Scientist: The target is a zinc finger CHC2-type domain-containing protein from the Chryseobacterium group, possibly just one domain of it: MNCIQFNSISLEEVLLSLGHLPTKQNEKEAWYLNPFANESQASFKINKSLNKWYLFSEGIGGNNTDFMKKYLNASVNEVLFWAEDQNFSSFQNQKFSNNKLENLSKTMRSLK

The starting nanobody, numbered sequentially along its chain, is: QVQLQESGGGLVQPGGSLRLSCAASGRTISDSIVSWFRQAPGKEREFVAVADGVSGYLFYADSVQGRFTVSRDDAKNTVYLQMNSLKPEDTAVYYCAIATWEDASPFYKYWGQGTQVTVSA

Here is the predicted structure of the unmutated complex.
Amino acid sequence: MNCIQFNSISLEEVLLSLGHLPTKQNEKEAWYLNPFANESQASFKINKSLNKWYLFSEGIGGNNTDFMKKYLNASVNEVLFWAEDQNFSSFQNQKFSNNKLENLSKTMRSLK
Amino acid sequence: QVQLQESGGGLVQPGGSLRLSCAASGRTISDSIVSWFRQAPGKEREFVAVADGVSGYLFYADSVQGRFTVSRDDAKNTVYLQMNSLKPEDTAVYYCAIATWEDASPFYKYWGQGTQVTVSA
Repeated sequence: MNCIQFNSISLEEVLLSLGHLPTKQNEKEAWYLNPFANESQASFKINKSLNKWYLFSEGIGGNNTDFMKKYLNASVNEVLFWAEDQNFSSFQNQKFSNNKLENLSKTMRSLK
Repeated sequence: QVQLQESGGGLVQPGGSLRLSCAASGRTISDSIVSWFRQAPGKEREFVAVADGVSGYLFYADSVQGRFTVSRDDAKNTVYLQMNSLKPEDTAVYYCAIATWEDASPFYKYWGQGTQVTVSA
């Protein structure tokens, strides 16, 4: 998987794979609690058609690769390796992987 | 070209009020995310408030919640920051910035030059 392919995956699906659900949404946008920290405010928003995010509390945003780099505190190659182990419906991938839960757990503990 | 011009800064006593304006040209704010940031001497730039023109979403930093109000006048293509109950800690240069979704560039692509707010003890 490359960055173009990963950035084409619905960011909602990426967030769901990490256990994040929107607090509010409509056809165009979805709001989330900050996925990078345990905050009680919905300071994170995605634009569904552009498939991009922004975090109001820090004034940053980007694509799926940018999100996962920050989320995992990882390089582009590490992000793409992680993404390849996922079963995103956008790729119609039929593989099942027990290792993604273990890797996610380890990586989540490294987030600030 | 997109340009932002802040105005309304000045010297004010603690407990006073100021209203900052951010006039935009070259782009409508009704489809943009417009944010206020501030930077005190020797400190990092810090987020203050945001107005999302599409959703109407408003969000404030904890340090200003309940004291500052962001608002928008789409007809004038201008965003306002009403600052009440000002404290010496609010002393900074205040910037407005516009985020766009039109390309993969940095999130806040366009910035104003800033307006100085000084709250004298």

Colleague: All structures and outcomes here come from computation, not measurement.

Scientist: What does F107→Q do in the binder's CDR3?

Colleague: It ranks worse than the start, so F107 stays. The phenylalanine lies against target Y54, G59, I60 and G61, while the glutamine mutant cannot be placed reliably. A polar amide probably suits this largely nonpolar patch poorly.

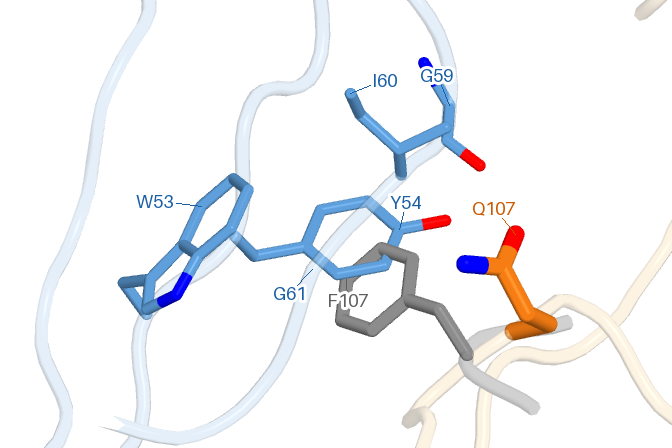
F107→Q near target Y54, G59 and I60, with the old side chain gray, the new one orange and target residues blue. The close-ups each come from a single predicted structure, whose polar contacts are dashed; the text follows the consensus of the predictions, so the two can differ.

Scientist: And A104→P/F107→M, both in CDR3?

Colleague: The predicted effect is positive, making this the best design so far. The binder shifts, and M107 meets target Y54, F56 and G59, with a backbone-to-backbone hydrogen bond to G59. Position 104 has no stable contact before or after. Flexible, nonpolar methionine may fit the patch well, or proline may stiffen the loop; neither can be credited separately.

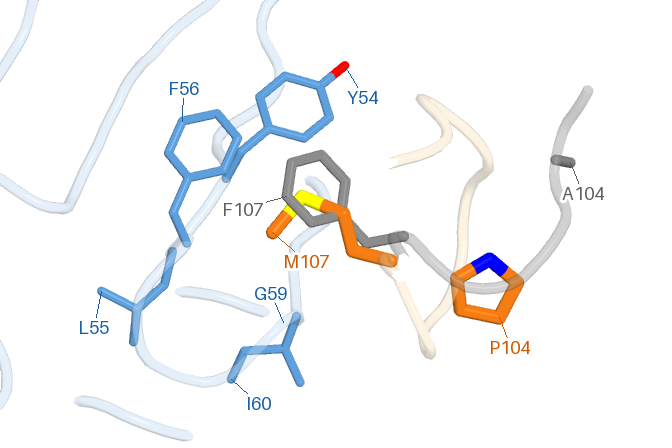
A104→P/F107→M with target Y54, F56 and G59.

Scientist: What about D52→Y/Y57→L in CDR2?

Colleague: That ranks far worse and is dropped. Binder D52 forms a salt bridge with target K45, despite sitting near the like-charged E29, and binder Y57 rests on target K24 and W31. The mutant has no dependable binding position, perhaps from losing the charge, the aromatic contact or both.

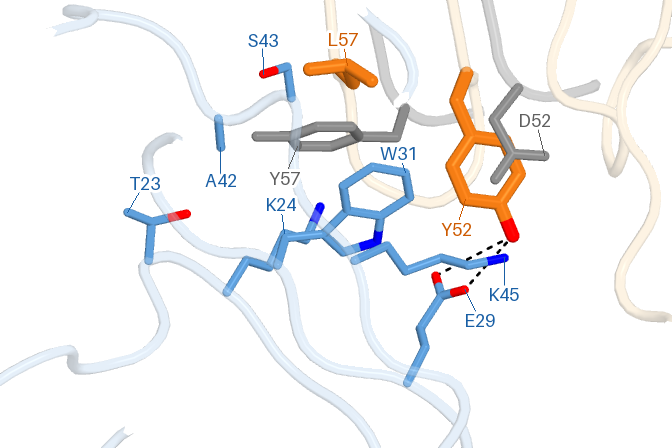
D52→Y/Y57→L with target K24, E29, W31 and K45.

Scientist: How does Y108→E in CDR3 fare?

Colleague: The predicted effect is neutral, and Y108 stays. The tyrosine touches target F56 and G59 and hydrogen-bonds to the F56 backbone; glutamate holds no lasting contact. The binder repositions, bringing its I33 against target Y54 and its D52 against target F56, which may compensate.

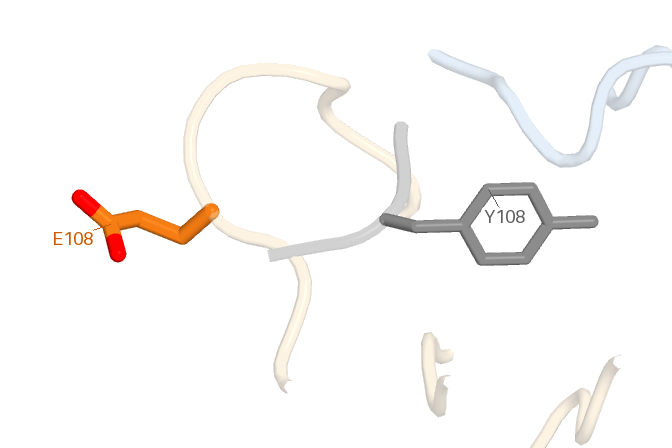
Y108→E, with no target residue near enough to draw.

Scientist: Suppose the change is M107→E.

Colleague: It ranks far worse, so methionine remains. In place of its contacts with target Y54, F56 and G59, there is no trustworthy arrangement at all. Burying a charge against aromatic rings is likely costly, since it must shed water.

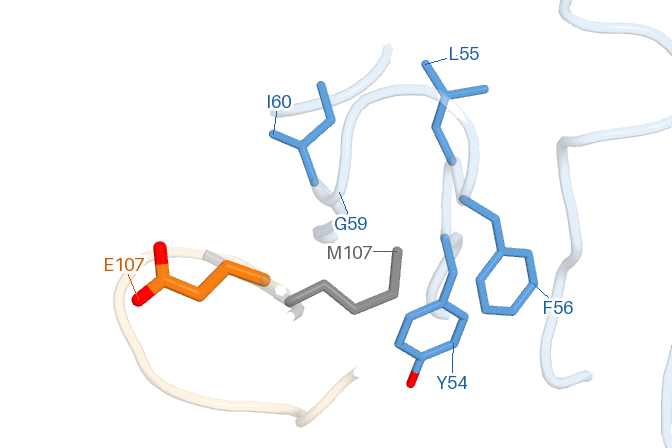
M107→E with target Y54, F56 and G59.

Scientist: And Y57→N/M107→D?

Colleague: The predicted effect is strongly negative, and neither is kept. Small polar residues replace the ring against target K24 and W31 and the methionine against target Y54 and F56, leaving the placement uncertain. This fits a nonpolar preference at binder 107, though the asparagine may contribute.

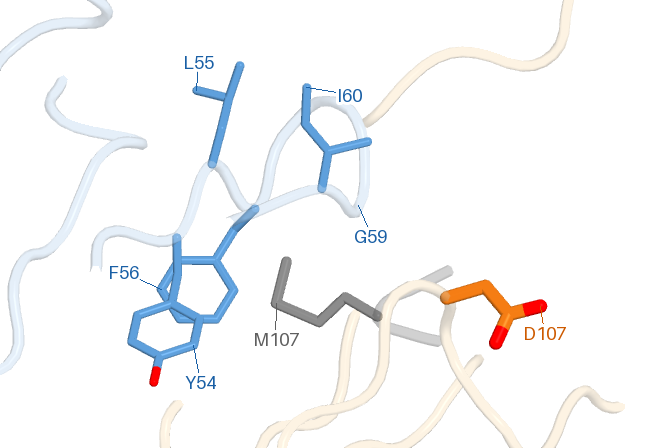
M107→D with target Y54, F56 and G59.

Scientist: What happens with F59→L/Y108→H?

Colleague: This mutant ranks worse and is set aside. In CDR2, F59 spans target W31, Q41, A42, S43 and F56, whereas leucine reaches only Q41 and S43. In the shifted complex, binder H108 hydrogen-bonds to target Y54 instead of the F56 backbone. Since position 108 tolerates glutamate, the lost aromatic contacts at 59 are a plausible but unproven cause.

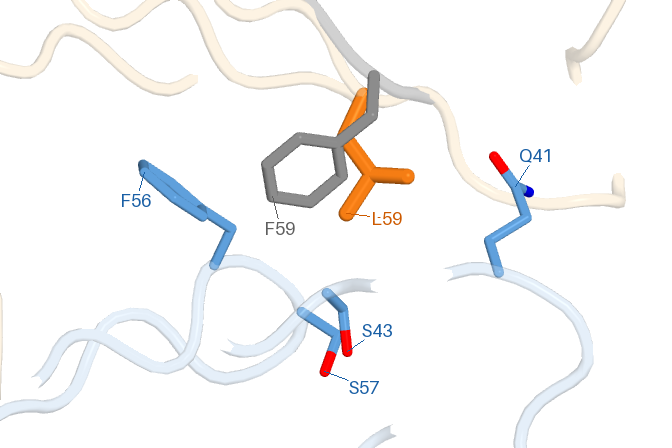
F59→L with target Q41, S43 and F56.

Scientist: How about D52→Q/Y108→R?

Colleague: It ranks far worse, so both changes are discarded. No convincing complex emerges. Neutral glutamine cannot reproduce the salt bridge to target K45, and arginine puts a charge where tyrosine meets target F56 and G59. Either could be responsible.

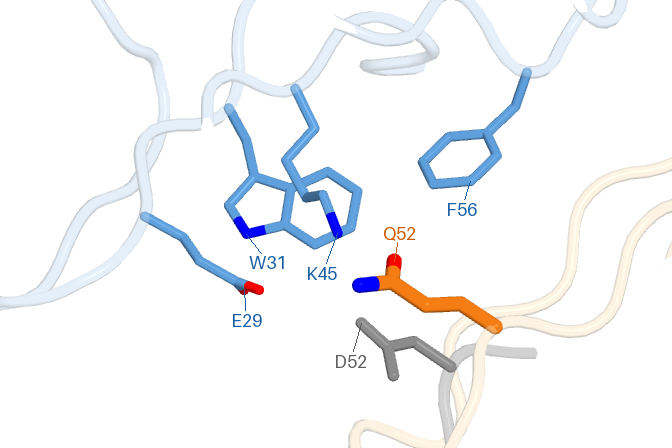
D52→Q with target E29, W31 and K45.

Scientist: What does K109→Y do in CDR3?

Colleague: The predicted effect is strongly positive, and this becomes the best design so far. Lysine has no consistent partner, but tyrosine both leans on target Y54 and hydrogen-bonds to it, as a ring bearing a hydroxyl can. The binder also resettles, with its I33 reaching target K45 and its D52 hydrogen-bonding to target W31, so the benefit may extend beyond one residue.

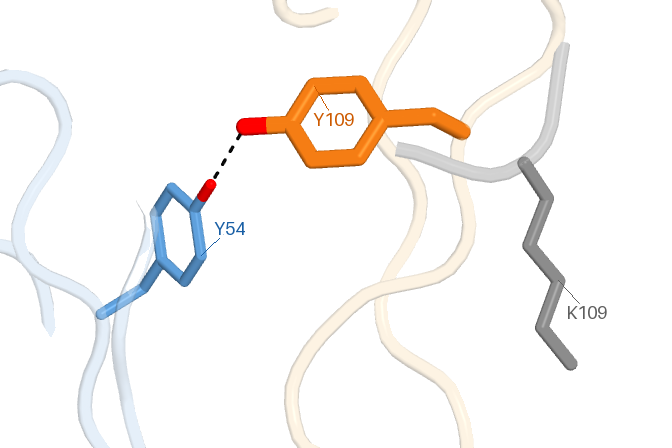
K109→Y with target Y54.

Scientist: And S55→D in CDR2?

Colleague: It ranks better and carries forward as the best design so far. Serine hydrogen-bonds to target W31 and, through its backbone, to target K24. Aspartate gives up both bonds and lies against K24. A negative charge near that lysine may help, although no salt bridge is predicted. Binder Y57 also gains a hydrogen bond to the target A42 backbone.

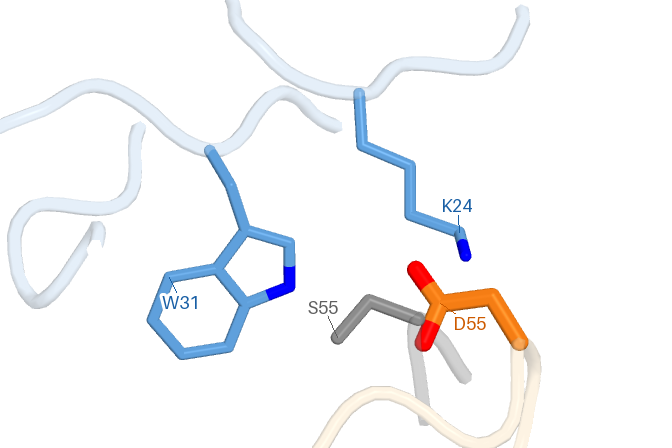
S55→D with target K24 and W31.

Scientist: What about I33→L/Y57→D?

Colleague: The predicted effect is strongly negative; neither stays. In CDR1, leucine keeps isoleucine's contact with target F56 but trades K45 for Y54 as the binder moves. D57 gains a salt bridge with target K45 and still touches W31, but loses A42 and sits near E29. Binder D55 approaches that glutamate too, so crowded negative charges may outweigh the gain.

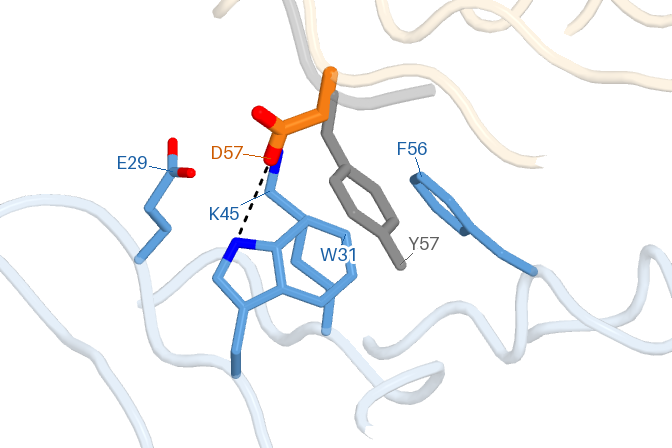
Y57→D with target E29, W31 and K45.

Scientist: How does D103→S in CDR3 do?

Colleague: It ranks far worse, and aspartate is retained. D103 forms a salt bridge with target K52, which the short, neutral serine only grazes. With nothing else changed, that charge pair looks important.

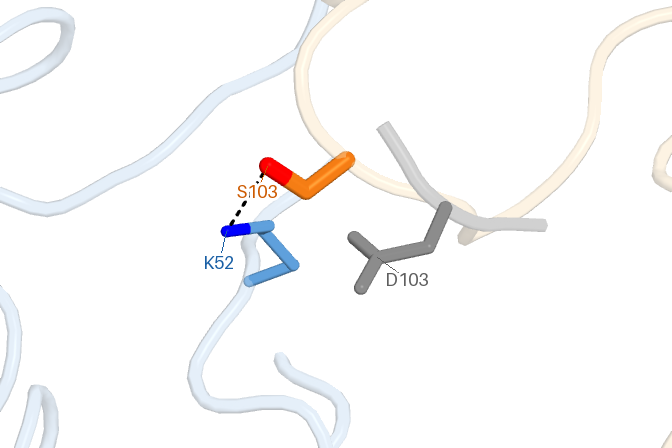
D103→S with target K52.

Scientist: And W101→M, in the same loop?

Colleague: The predicted effect is strongly negative, so tryptophan stays. It hydrogen-bonds to target E29 and nestles among K45, I46, N47, L50, K52, W53 and Y54. Methionine keeps only K52 and Y54, and the binder shifts. A nonpolar chain seems insufficient where the broad indole offers both surface and a hydrogen-bond donor.

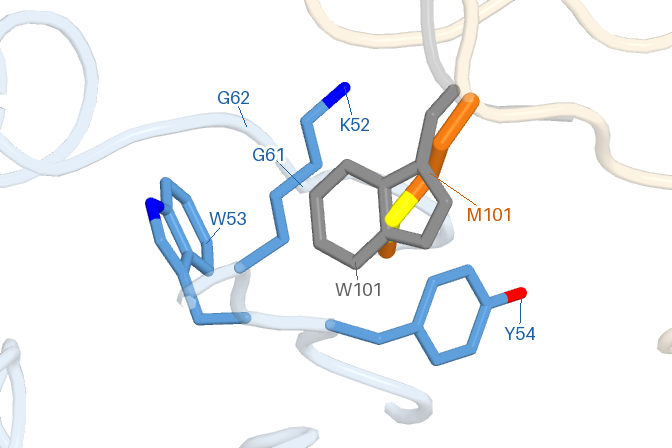
W101→M with target K52, W53 and Y54.

Scientist: What does V54→I do in CDR2?

Colleague: It ranks far worse and is not kept. Valine just brushes target N26, and isoleucine brushes N26 and E29. These faint contacts do not explain so large a drop.

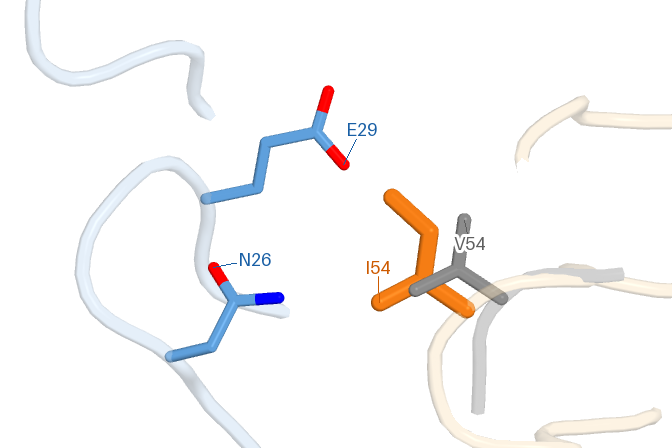
V54→I with target N26 and E29.

Scientist: And V54→I/D103→S together?

Colleague: The pair ranks far worse, like each change alone, and is dropped. Neither new residue keeps a stable contact, so the salt bridge to target K52 is gone. Binder D55 gains one with target K45, apparently without making up the loss.

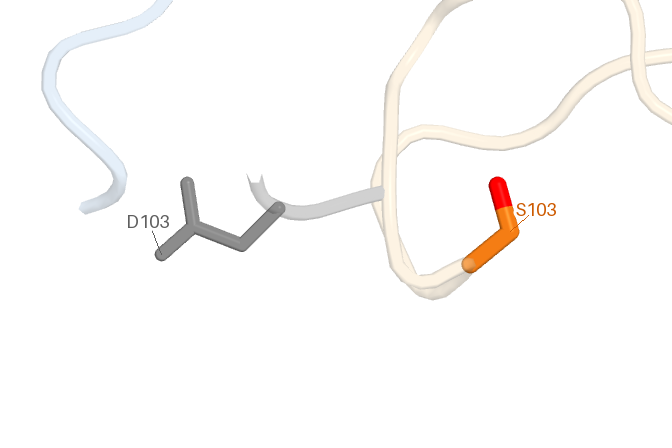
D103→S, with no target residue close enough to show.

Scientist: What about F59→T/P106→V?

Colleague: The predicted effect is negative, so the best design so far stands. Threonine touches target A42 and S43 but loses phenylalanine's contacts with W31, Q41 and F56. In CDR3, valine adds target Y54 to proline's contact with G61. The smaller residue at binder 59 is again suspect, though removing proline could also loosen CDR3.

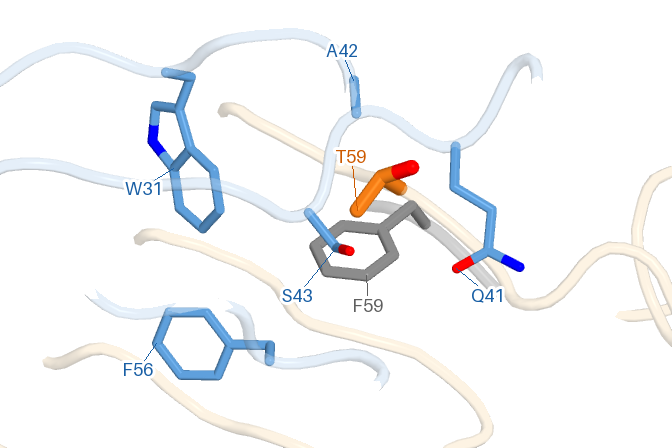
F59→T with target W31, Q41, S43 and F56.

Scientist: How does D55→T fare?

Colleague: It ranks worse, and D55 remains. Threonine still lies against target K24 and even adds a backbone hydrogen bond to it. Both serine and threonine make that bond yet trail aspartate, suggesting that charge matters more here.

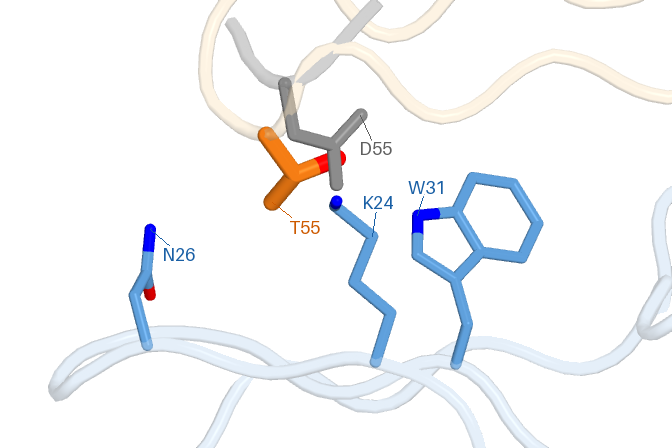
D55→T with target K24, N26 and W31.

Scientist: And Y57→D/Y108→D?

Colleague: This ranks far worse and is discarded. Binder 108 by now has no persistent contact as either residue. D57 again pairs with target K45 but loses the hydrogen bond to target A42 and, like binder D55, ends up near target E29 in a shifted complex. Repulsion is plausible, though Y57→D is never seen alone.

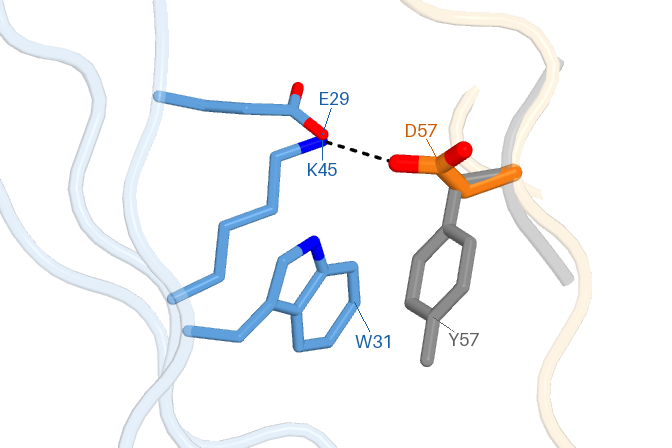
Y57→D with target E29, W31 and K45.

Scientist: Which design comes out best overall?

Colleague: The one carrying S55→D/A104→P/F107→M/K109→Y. It ranks far better than the start, with moderate confidence in its predicted interface. Its sequence is: QVQLQESGGGLVQPGGSLRLSCAASGRTISDSIVSWFRQAPGKEREFVAVADGVDGYLFYADSVQGRFTVSRDDAKNTVYLQMNSLKPEDTAVYYCAIATWEDPSPMYYYWGQGTQVTVSA

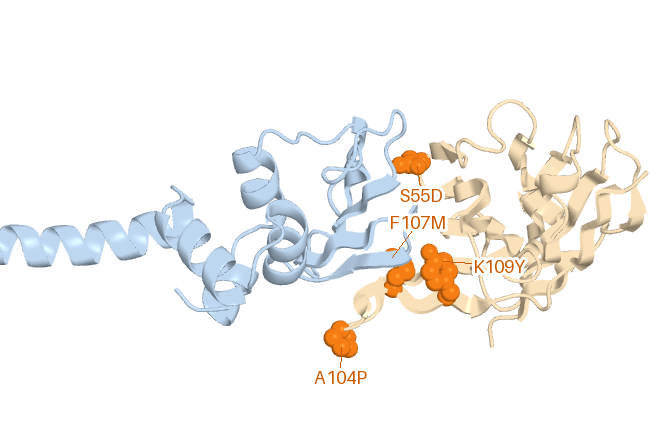
The whole final complex, with the target pale blue, the binder pale orange and side chains that differ from the start as orange spheres.

Scientist: So what does this target want from a binder?

Colleague: The predictions favor large aromatic and nonpolar side chains over its exposed rings. In CDR3, that means tryptophan at 101 among target K45 to Y54, a nonpolar residue such as methionine at 107 against target Y54 and F56, and tyrosine at 109 against target Y54. In CDR2, they favor keeping Y57 and F59 around target W31, though that evidence comes from paired changes.

They also favor aspartates beside particular lysines: binder D103 with target K52, binder D55 near target K24 and, less certainly, binder D52 with target K45. Binder 108 appears more forgiving. They disfavor polar or acidic residues at binder 107, methionine at 101, isoleucine at 54 and, probably, more negative charge crowded near target E29.